# Side chains at the interface between a nanobody and SRP19

The starting design was a 119-residue nanobody modelled against the signal recognition particle 19 kDa protein (SRP19) from the TACK group of archaea. It lay across a target helix and the loop and strand that follow it, using framework residues as well as all three CDRs. Every gain, loss and tie described here is a computational estimate, and the structures are likewise computed rather than measured.

Target sequence: MRKLDKFIIWPVYFDINKTRKEGRRVPKNLAVVSPKILEVKEAADKLGLENEVNLEAHFPKMPWAKMGMLMVEKRESKEELIQDLARHLQKIKSQQAAQLAKR

Starting nanobody: QLQLVESGGGLVQPGGSLRLSCEASGFIFNIRNMYWYRQAPGKQRELVAFIDKRGQKLYADSVKGRFTISRDNAKNTVYLQMNSLRPEDTAIYYCVTDEFEGGRNVLYWGKGTPVTVSS

Modelled complex:
């Protein structure tokens, strides 16, 4: 039941170092370096979206890589969800970089 | 009433260890996701570790290999074992859970426990 009501989101969708053929689903100006499943989950949580993690999931085009997947409630289109997640993920990565800056 | 009470924070030298605890009440603990967040002075809150109801664990890259999240469902308690502590781990550490309410996933926060890593 839940699988039928959720979109599957892979971290590779947001990876600036992957081509669209390799799985990136956003333009490079919305992408980030080395997106991790925990960061994608954090983005979904901050958007207030119901979601579940499957750490054992393998991306079909990279079956040797266990990157995990996030199952997210269907509230709007998958493309709108991906763009919202990407923008929030960029904020998370930007805040991480600022926190590492010396002051 | 939902309550999350953290303990185990304190002052520790670099390279040291601390174990944080979070006792939960007012909800069914064994079906809930549990999180540790931290907030360093002048910084935003940062997700550090996550454990779901099935025991799946995730860590921020900054703590991977040094911190371990665990849960004890019999005691309604989640733990964060922090080893090889560094000055940048200095922060207030918060225990957090989520719940789906009113069509939104909502985070519930504990009061926090301070950790200072300093020589």

Numbering runs sequentially along each chain and follows no antibody scheme. At the centre, the binder's Y35 and F50 rested against target K41, with Y35 hydrogen bonding to both K41 and D45 of that helix. In CDR2, L58 sat on a hydrophobic patch and Q56 bonded to the target's backbone. CDR3 covered the target loop around G48 and E50. From the framework, L47 leaned on target L38 and E42, D61 formed a salt bridge with target K36, and K43 and Q44 reached target Q99 and Q95, respectively.

## CDR3 and the helix beside it

The first step, N105L in CDR3, scored far below the starting design. The asparagine had hydrogen bonded to target D45, lain against G48 and L49, and paired its backbone with that of G48. Leucine is similar in size but has no polar group to offer D45, which may have mattered in this version of the loop. The variant could not be placed reliably, so that remained an inference.

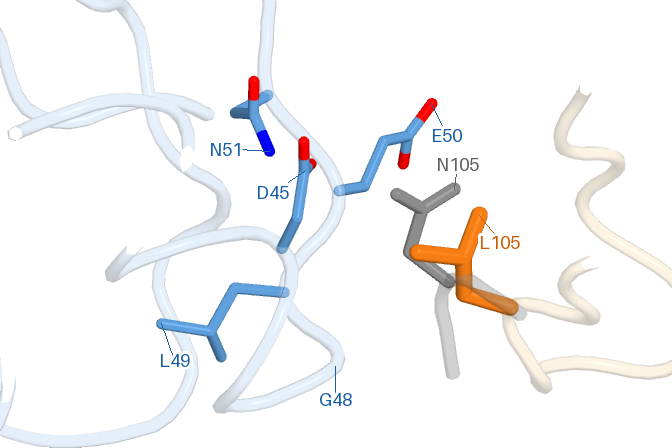
N105L laid onto the earlier pose near target D45, G48 and L49, with the old side chain gray, the new one orange and target residues blue. These views use one predicted model apiece and draw its polar contacts as dashes; some don't hold up in repeat predictions, and the text doesn't count them.

N105Q was also computed to be strongly unfavorable. Glutamine kept the amide but carried it one methylene farther out, and no dependable pose emerged. Perhaps the starting loop could not easily adjust to the extra length beside target D45.

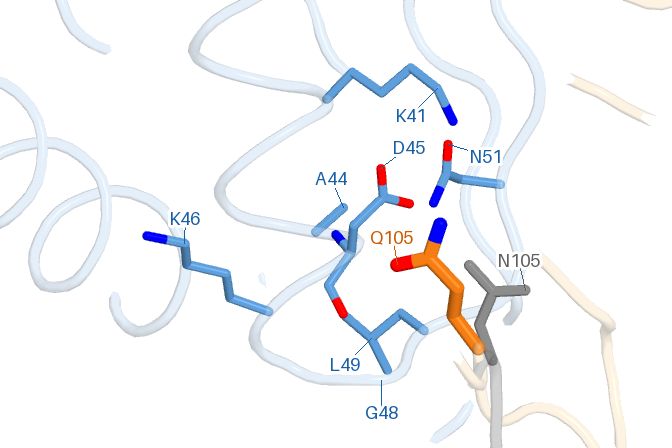
N105Q superimposed on the earlier pose, beside target D45, G48 and L49.

With D98W, also in CDR3, the design again scored far below the start. The aspartate had sat close to target D45, like charge facing like. Tryptophan removed that charge but added a bulky ring system, which plausibly cost more than the relief was worth. There was no trustworthy complex in which to check.

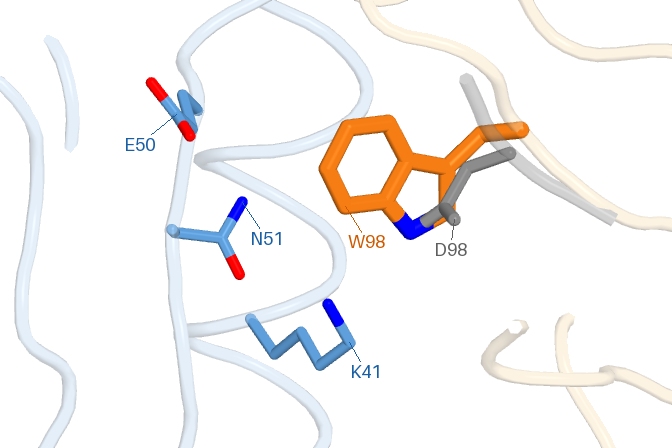
D98W placed on the earlier pose, with target K41, E50 and N51.

The combination D98S + F100V + N105Q was computed to be very unfavorable, and its placement was uncertain. It removed the same charge with a small residue, but also shrank F100, which had rested on target E50 and E73. Since N105Q alone had already been costly, this said little about the other two substitutions.

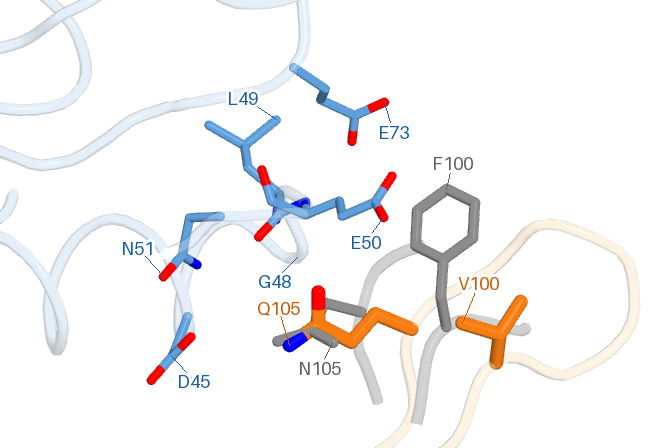
N105Q and F100V on the earlier pose, near target D45, G48, E50 and E73.

In CDR2, F50I scored below the starting design. The phenylalanine had lain against K41 on the target helix, and a flat ring probably covers the aliphatic stem of a lysine better than a branched side chain does. The variant gave no reliable pose, and the start remained the best design so far.

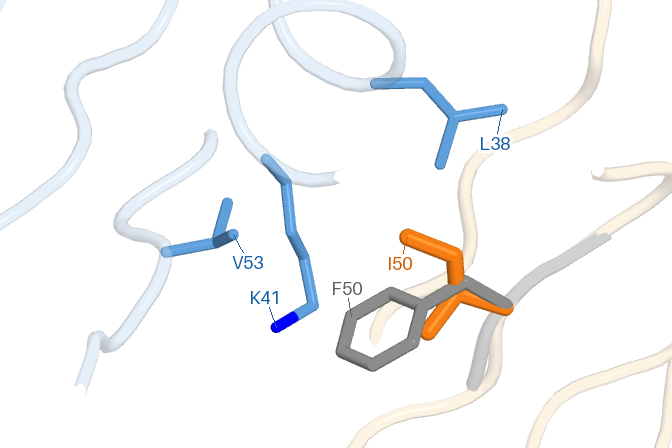
F50I overlaid on the earlier pose, facing target L38, K41 and V53.

Back in CDR3, F100K was computed to be favorable. Where the phenyl ring had merely touched target E50 and E73, the lysine formed salt bridges with both. A flexible cation suits a pair of carboxylates, and this charge match was the likely source of the gain. F100K was carried forward.

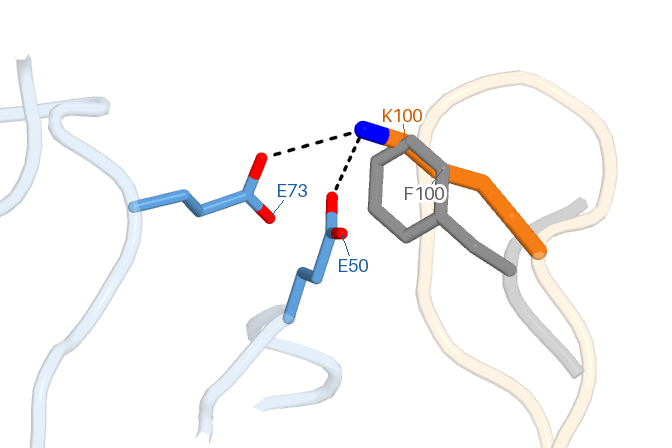
F100K with target E50 and E73.

On that background, F50Y + R104T + N105Q scored about level with the best design so far and was not kept. Y50 still covered target K41. R104 had bonded to the backbone of target L47 while sitting near the like-charged R75, whereas T104 only grazed the target. Q105 kept the backbone bond to target G48 and added a hydrogen bond to D45.

The neighbours rearranged too. Y35 lost its bond to target D45, and D98 was no longer close to that charge. K100 traded its salt bridge with target E50 for a bond to the N51 backbone, while G103 gained bonds to target E50. These changes may have cancelled out. Glutamine at 105 was tolerated in this company, so its effect apparently depended on the surrounding residues.

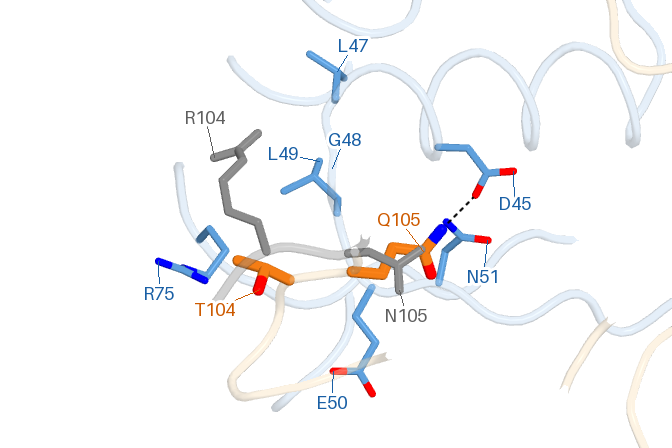
N105Q and R104T among target D45, L47, G48, E50 and R75.

N105G scored far below the best design so far, with no convincing pose. By then N105 had no hydrogen bond to target D45, but it still paired with the G48 backbone and lay along G48, L49 and E50. Glycine could in principle make the same backbone bond, so lost packing or a floppier loop seemed the likelier explanation.

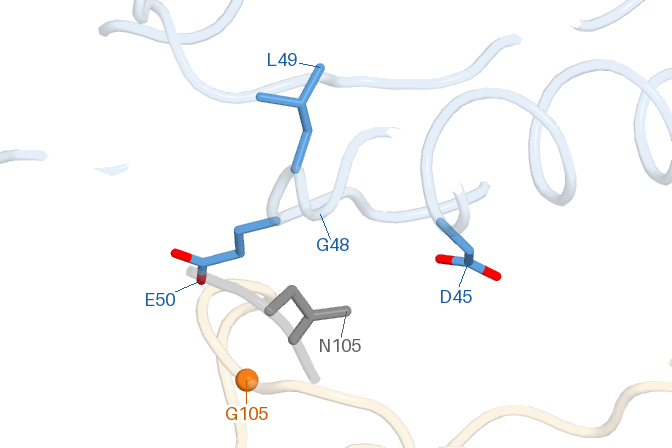
N105G set onto the earlier pose, by target D45, G48, L49 and E50.

## CDR2, the hydrophobic patch and the strand edge

The next step, L58I, was computed to be strongly unfavorable. Leucine had touched target I37, L38, V53 and L55, spanning helix and strand. Isoleucine kept the other contacts but no longer reached I37. The two isomers differ in where they branch, so the patch appeared to be sensitive to shape as well as hydrophobicity.

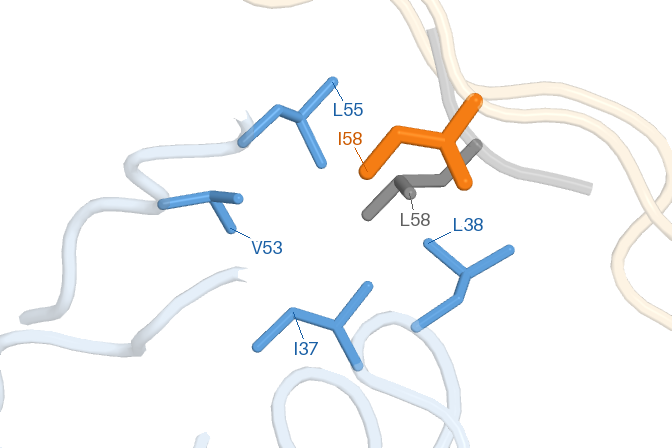
L58I against target I37, L38, V53 and L55.

F50Q scored far below the best design so far. A flexible amide replaced the ring that had covered target K41, and the nanobody could not be positioned with confidence. Although glutamine can accept a hydrogen bond from lysine, the result suggested that packing mattered more here.

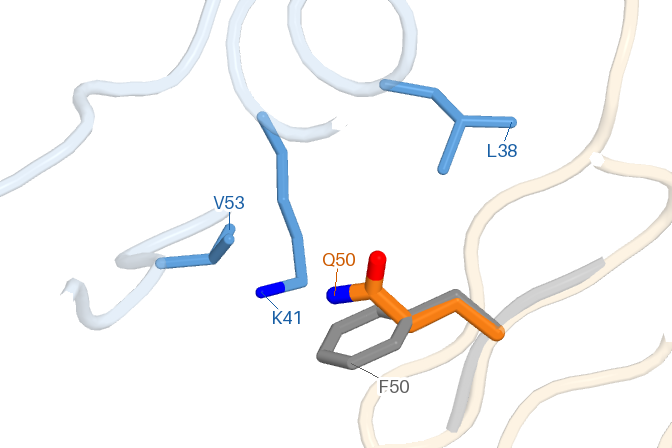
F50Q laid onto the earlier pose, near target L38, K41 and V53.

For Q56E, the computed effect was heavily unfavorable. Q56 had hydrogen bonded to the backbone of target V53 and L55 and rested against L55. Its amide can both donate and accept, whereas a charged glutamate only accepts and would face a backbone carbonyl poorly. That reading rested on chemistry, as the variant had no settled pose.

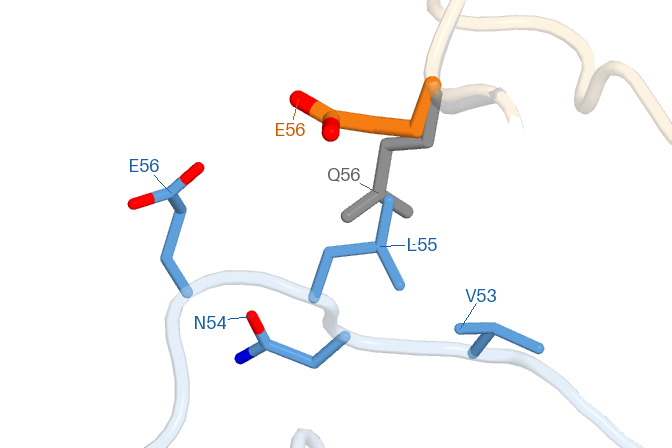
Q56E on the earlier pose, alongside target V53, N54, L55 and E56.

F50D likewise scored far below the best design so far and left the pose unresolved. An acid near target K41 might have offered a salt bridge, but aspartate is short and has little surface to pack with. As with isoleucine and glutamine, losing the ring was the probable cost.

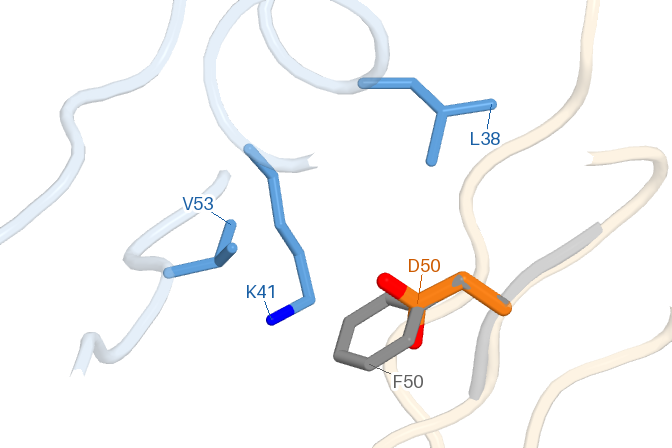
F50D superimposed on the earlier pose, with target L38, K41 and V53.

## The helix face and its flanks

L107K, in CDR3, scored above the best design so far. The leucine had made no consistent contact with the target, while the lysine reached D45 and formed a salt bridge. Y35 lost its hydrogen bond to target D45, and the binder's R54 lost one to the backbone of target V53, but the new charge pair apparently outweighed both. L107K was kept alongside F100K.

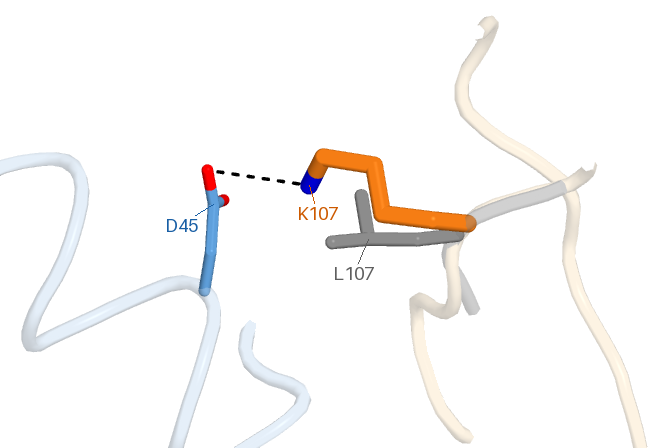
L107K with target D45.

In CDR1, Y35W was computed to be very unfavorable. Tryptophan still lay against target K41 but lacked the tyrosine's hydrogen bond to it, and the pose shifted. F50 slid from target K41 onto L38 and L55, the binder's L47 left target E42, and Q56 lost its bond to target V53. Q44 gained some packing on target Q99, but the larger ring seemed to have pushed the central contacts out of register.

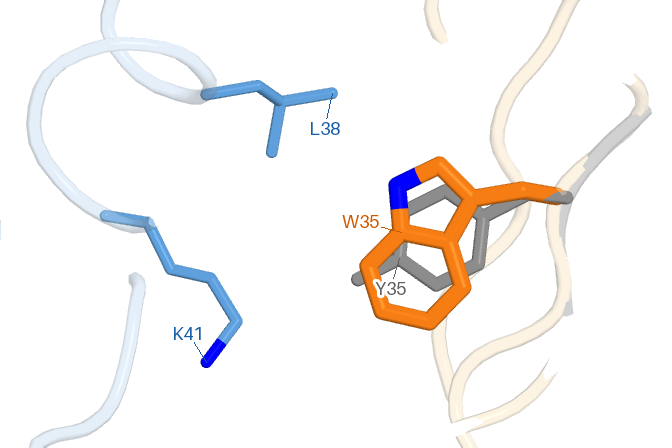
Y35W near target L38 and K41, with the old binder laid onto the new pose.

N105S was computed to be roughly neutral and was not carried forward. Serine preserved the backbone bond to target G48 and gave up the asparagine's packing on E50. With both new lysines in place, a small side chain appeared sufficient here.

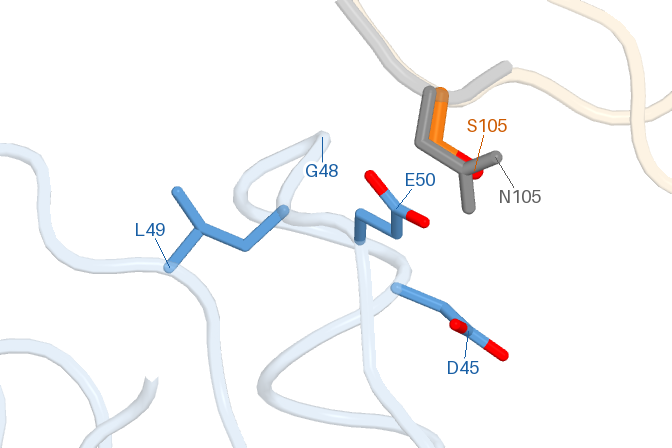
N105S beside target D45, G48, L49 and E50.

The CDR2 substitution Q56R scored far below the best design so far. Arginine formed a salt bridge with target E56, but abandoned the bonds to the V53 and L55 backbone. The pose moved, taking Y35 off target K41 and the binder's L47 off target E42, while F50 picked up target L38 and L55 and Q44 met target Q99. The extra charge pair was apparently a poor exchange for the original seating.

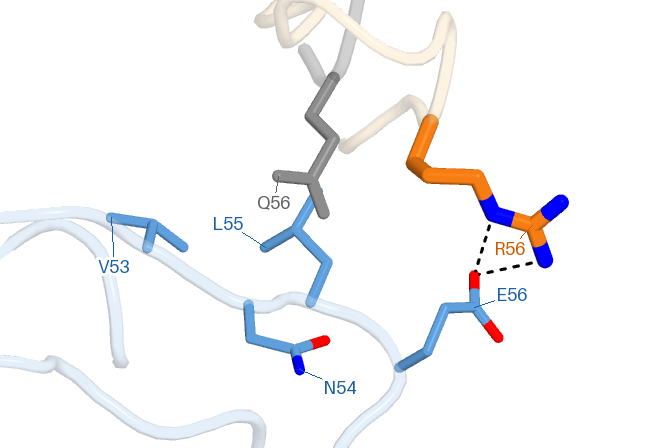
Q56R with target V53, N54, L55 and E56.

Together, F50W + L58D + N105P were computed to be strongly unfavorable, and no reliable complex resulted. Tryptophan enlarged the ring beside target K41, aspartate put a charge on the hydrophobic patch, and proline removed the backbone NH at the position that paired with target G48. Any of these could have done harm, and their effects could not be separated.

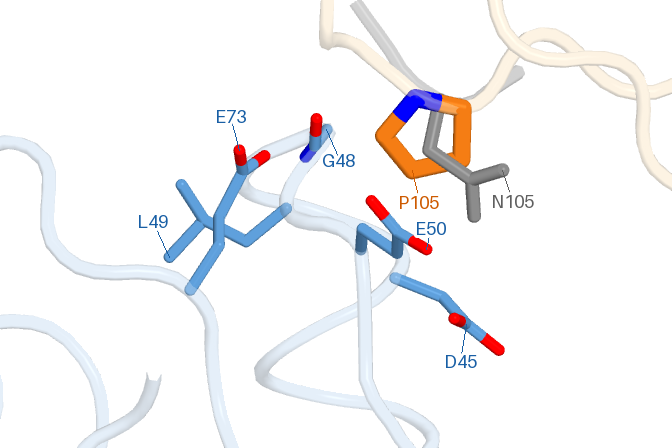
N105P placed on the earlier pose, near target D45, G48, L49 and E50.

M34F + N105L + V106E scored above the best design so far, and all three were kept. L105 held the backbone bond to target G48 and spread across G48, L49 and E50, where the asparagine had by then packed only against E50. Neither position 34 in CDR1 nor 106 in CDR3 made a lasting target contact, before or after. Y35 regained its bond to target D45, R54 regained its bond to the target V53 backbone, and K107 added packing against target D45.

The gain could not be assigned to any one substitution. N105L alone had been very costly in the starting design, so its different fate here presumably reflected the two lysines, its two companions, or both.

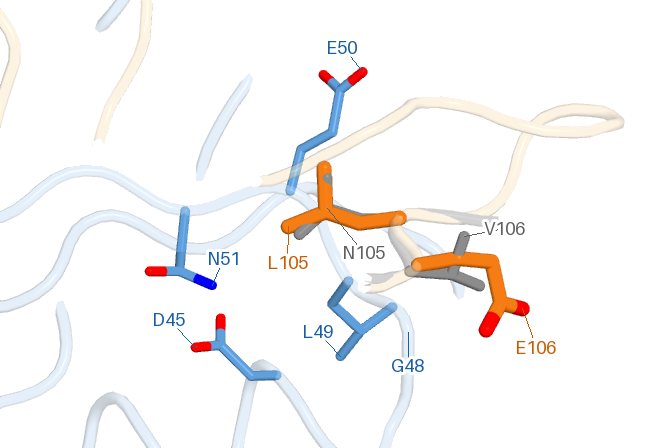
N105L and V106E with target D45, G48, L49, E50 and N51.

## The interface as a whole

The best design overall carried M34F + F100K + N105L + V106E + L107K. It scored far above the start, and its interface was predicted with moderate confidence.

Final nanobody: QLQLVESGGGLVQPGGSLRLSCEASGFIFNIRNFYWYRQAPGKQRELVAFIDKRGQKLYADSVKGRFTISRDNAKNTVYLQMNSLRPEDTAIYYCVTDEKEGGRLEKYWGKGTPVTVSS

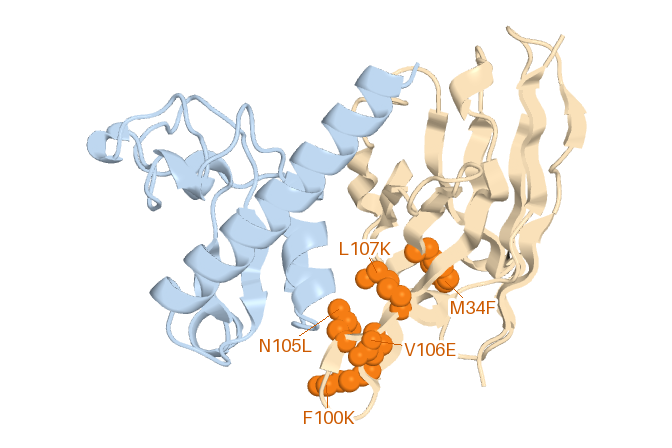
The final complex, with the target pale blue, the binder pale orange and the side chains that differ from the start as orange spheres.

The predictions favored a closely fitted centre on the binder: tyrosine at 35 to bond with target K41 and D45, an aromatic ring at 50 over target K41, glutamine at 56 against the target's strand backbone, and leucine at 58 on the hydrophobic patch. Phenylalanine served at 50, and tyrosine was tolerated there in one combination. Around this centre they favored lysines facing the target's acids, with K100 paired to E50 and K107 to D45 in the final model. At 105, every tolerated residue kept the backbone bond to target G48, while the acceptable side chain depended on the rest of the design.

The predictions argued against non-aromatic residues at 50, tryptophan at 35 or 98, either charge at 56, isoleucine at 58 and glycine at 105. Complementary charge was favored where it added to the central contacts, and disfavored where it replaced the packing or backbone hydrogen bonds that appeared to seat the nanobody.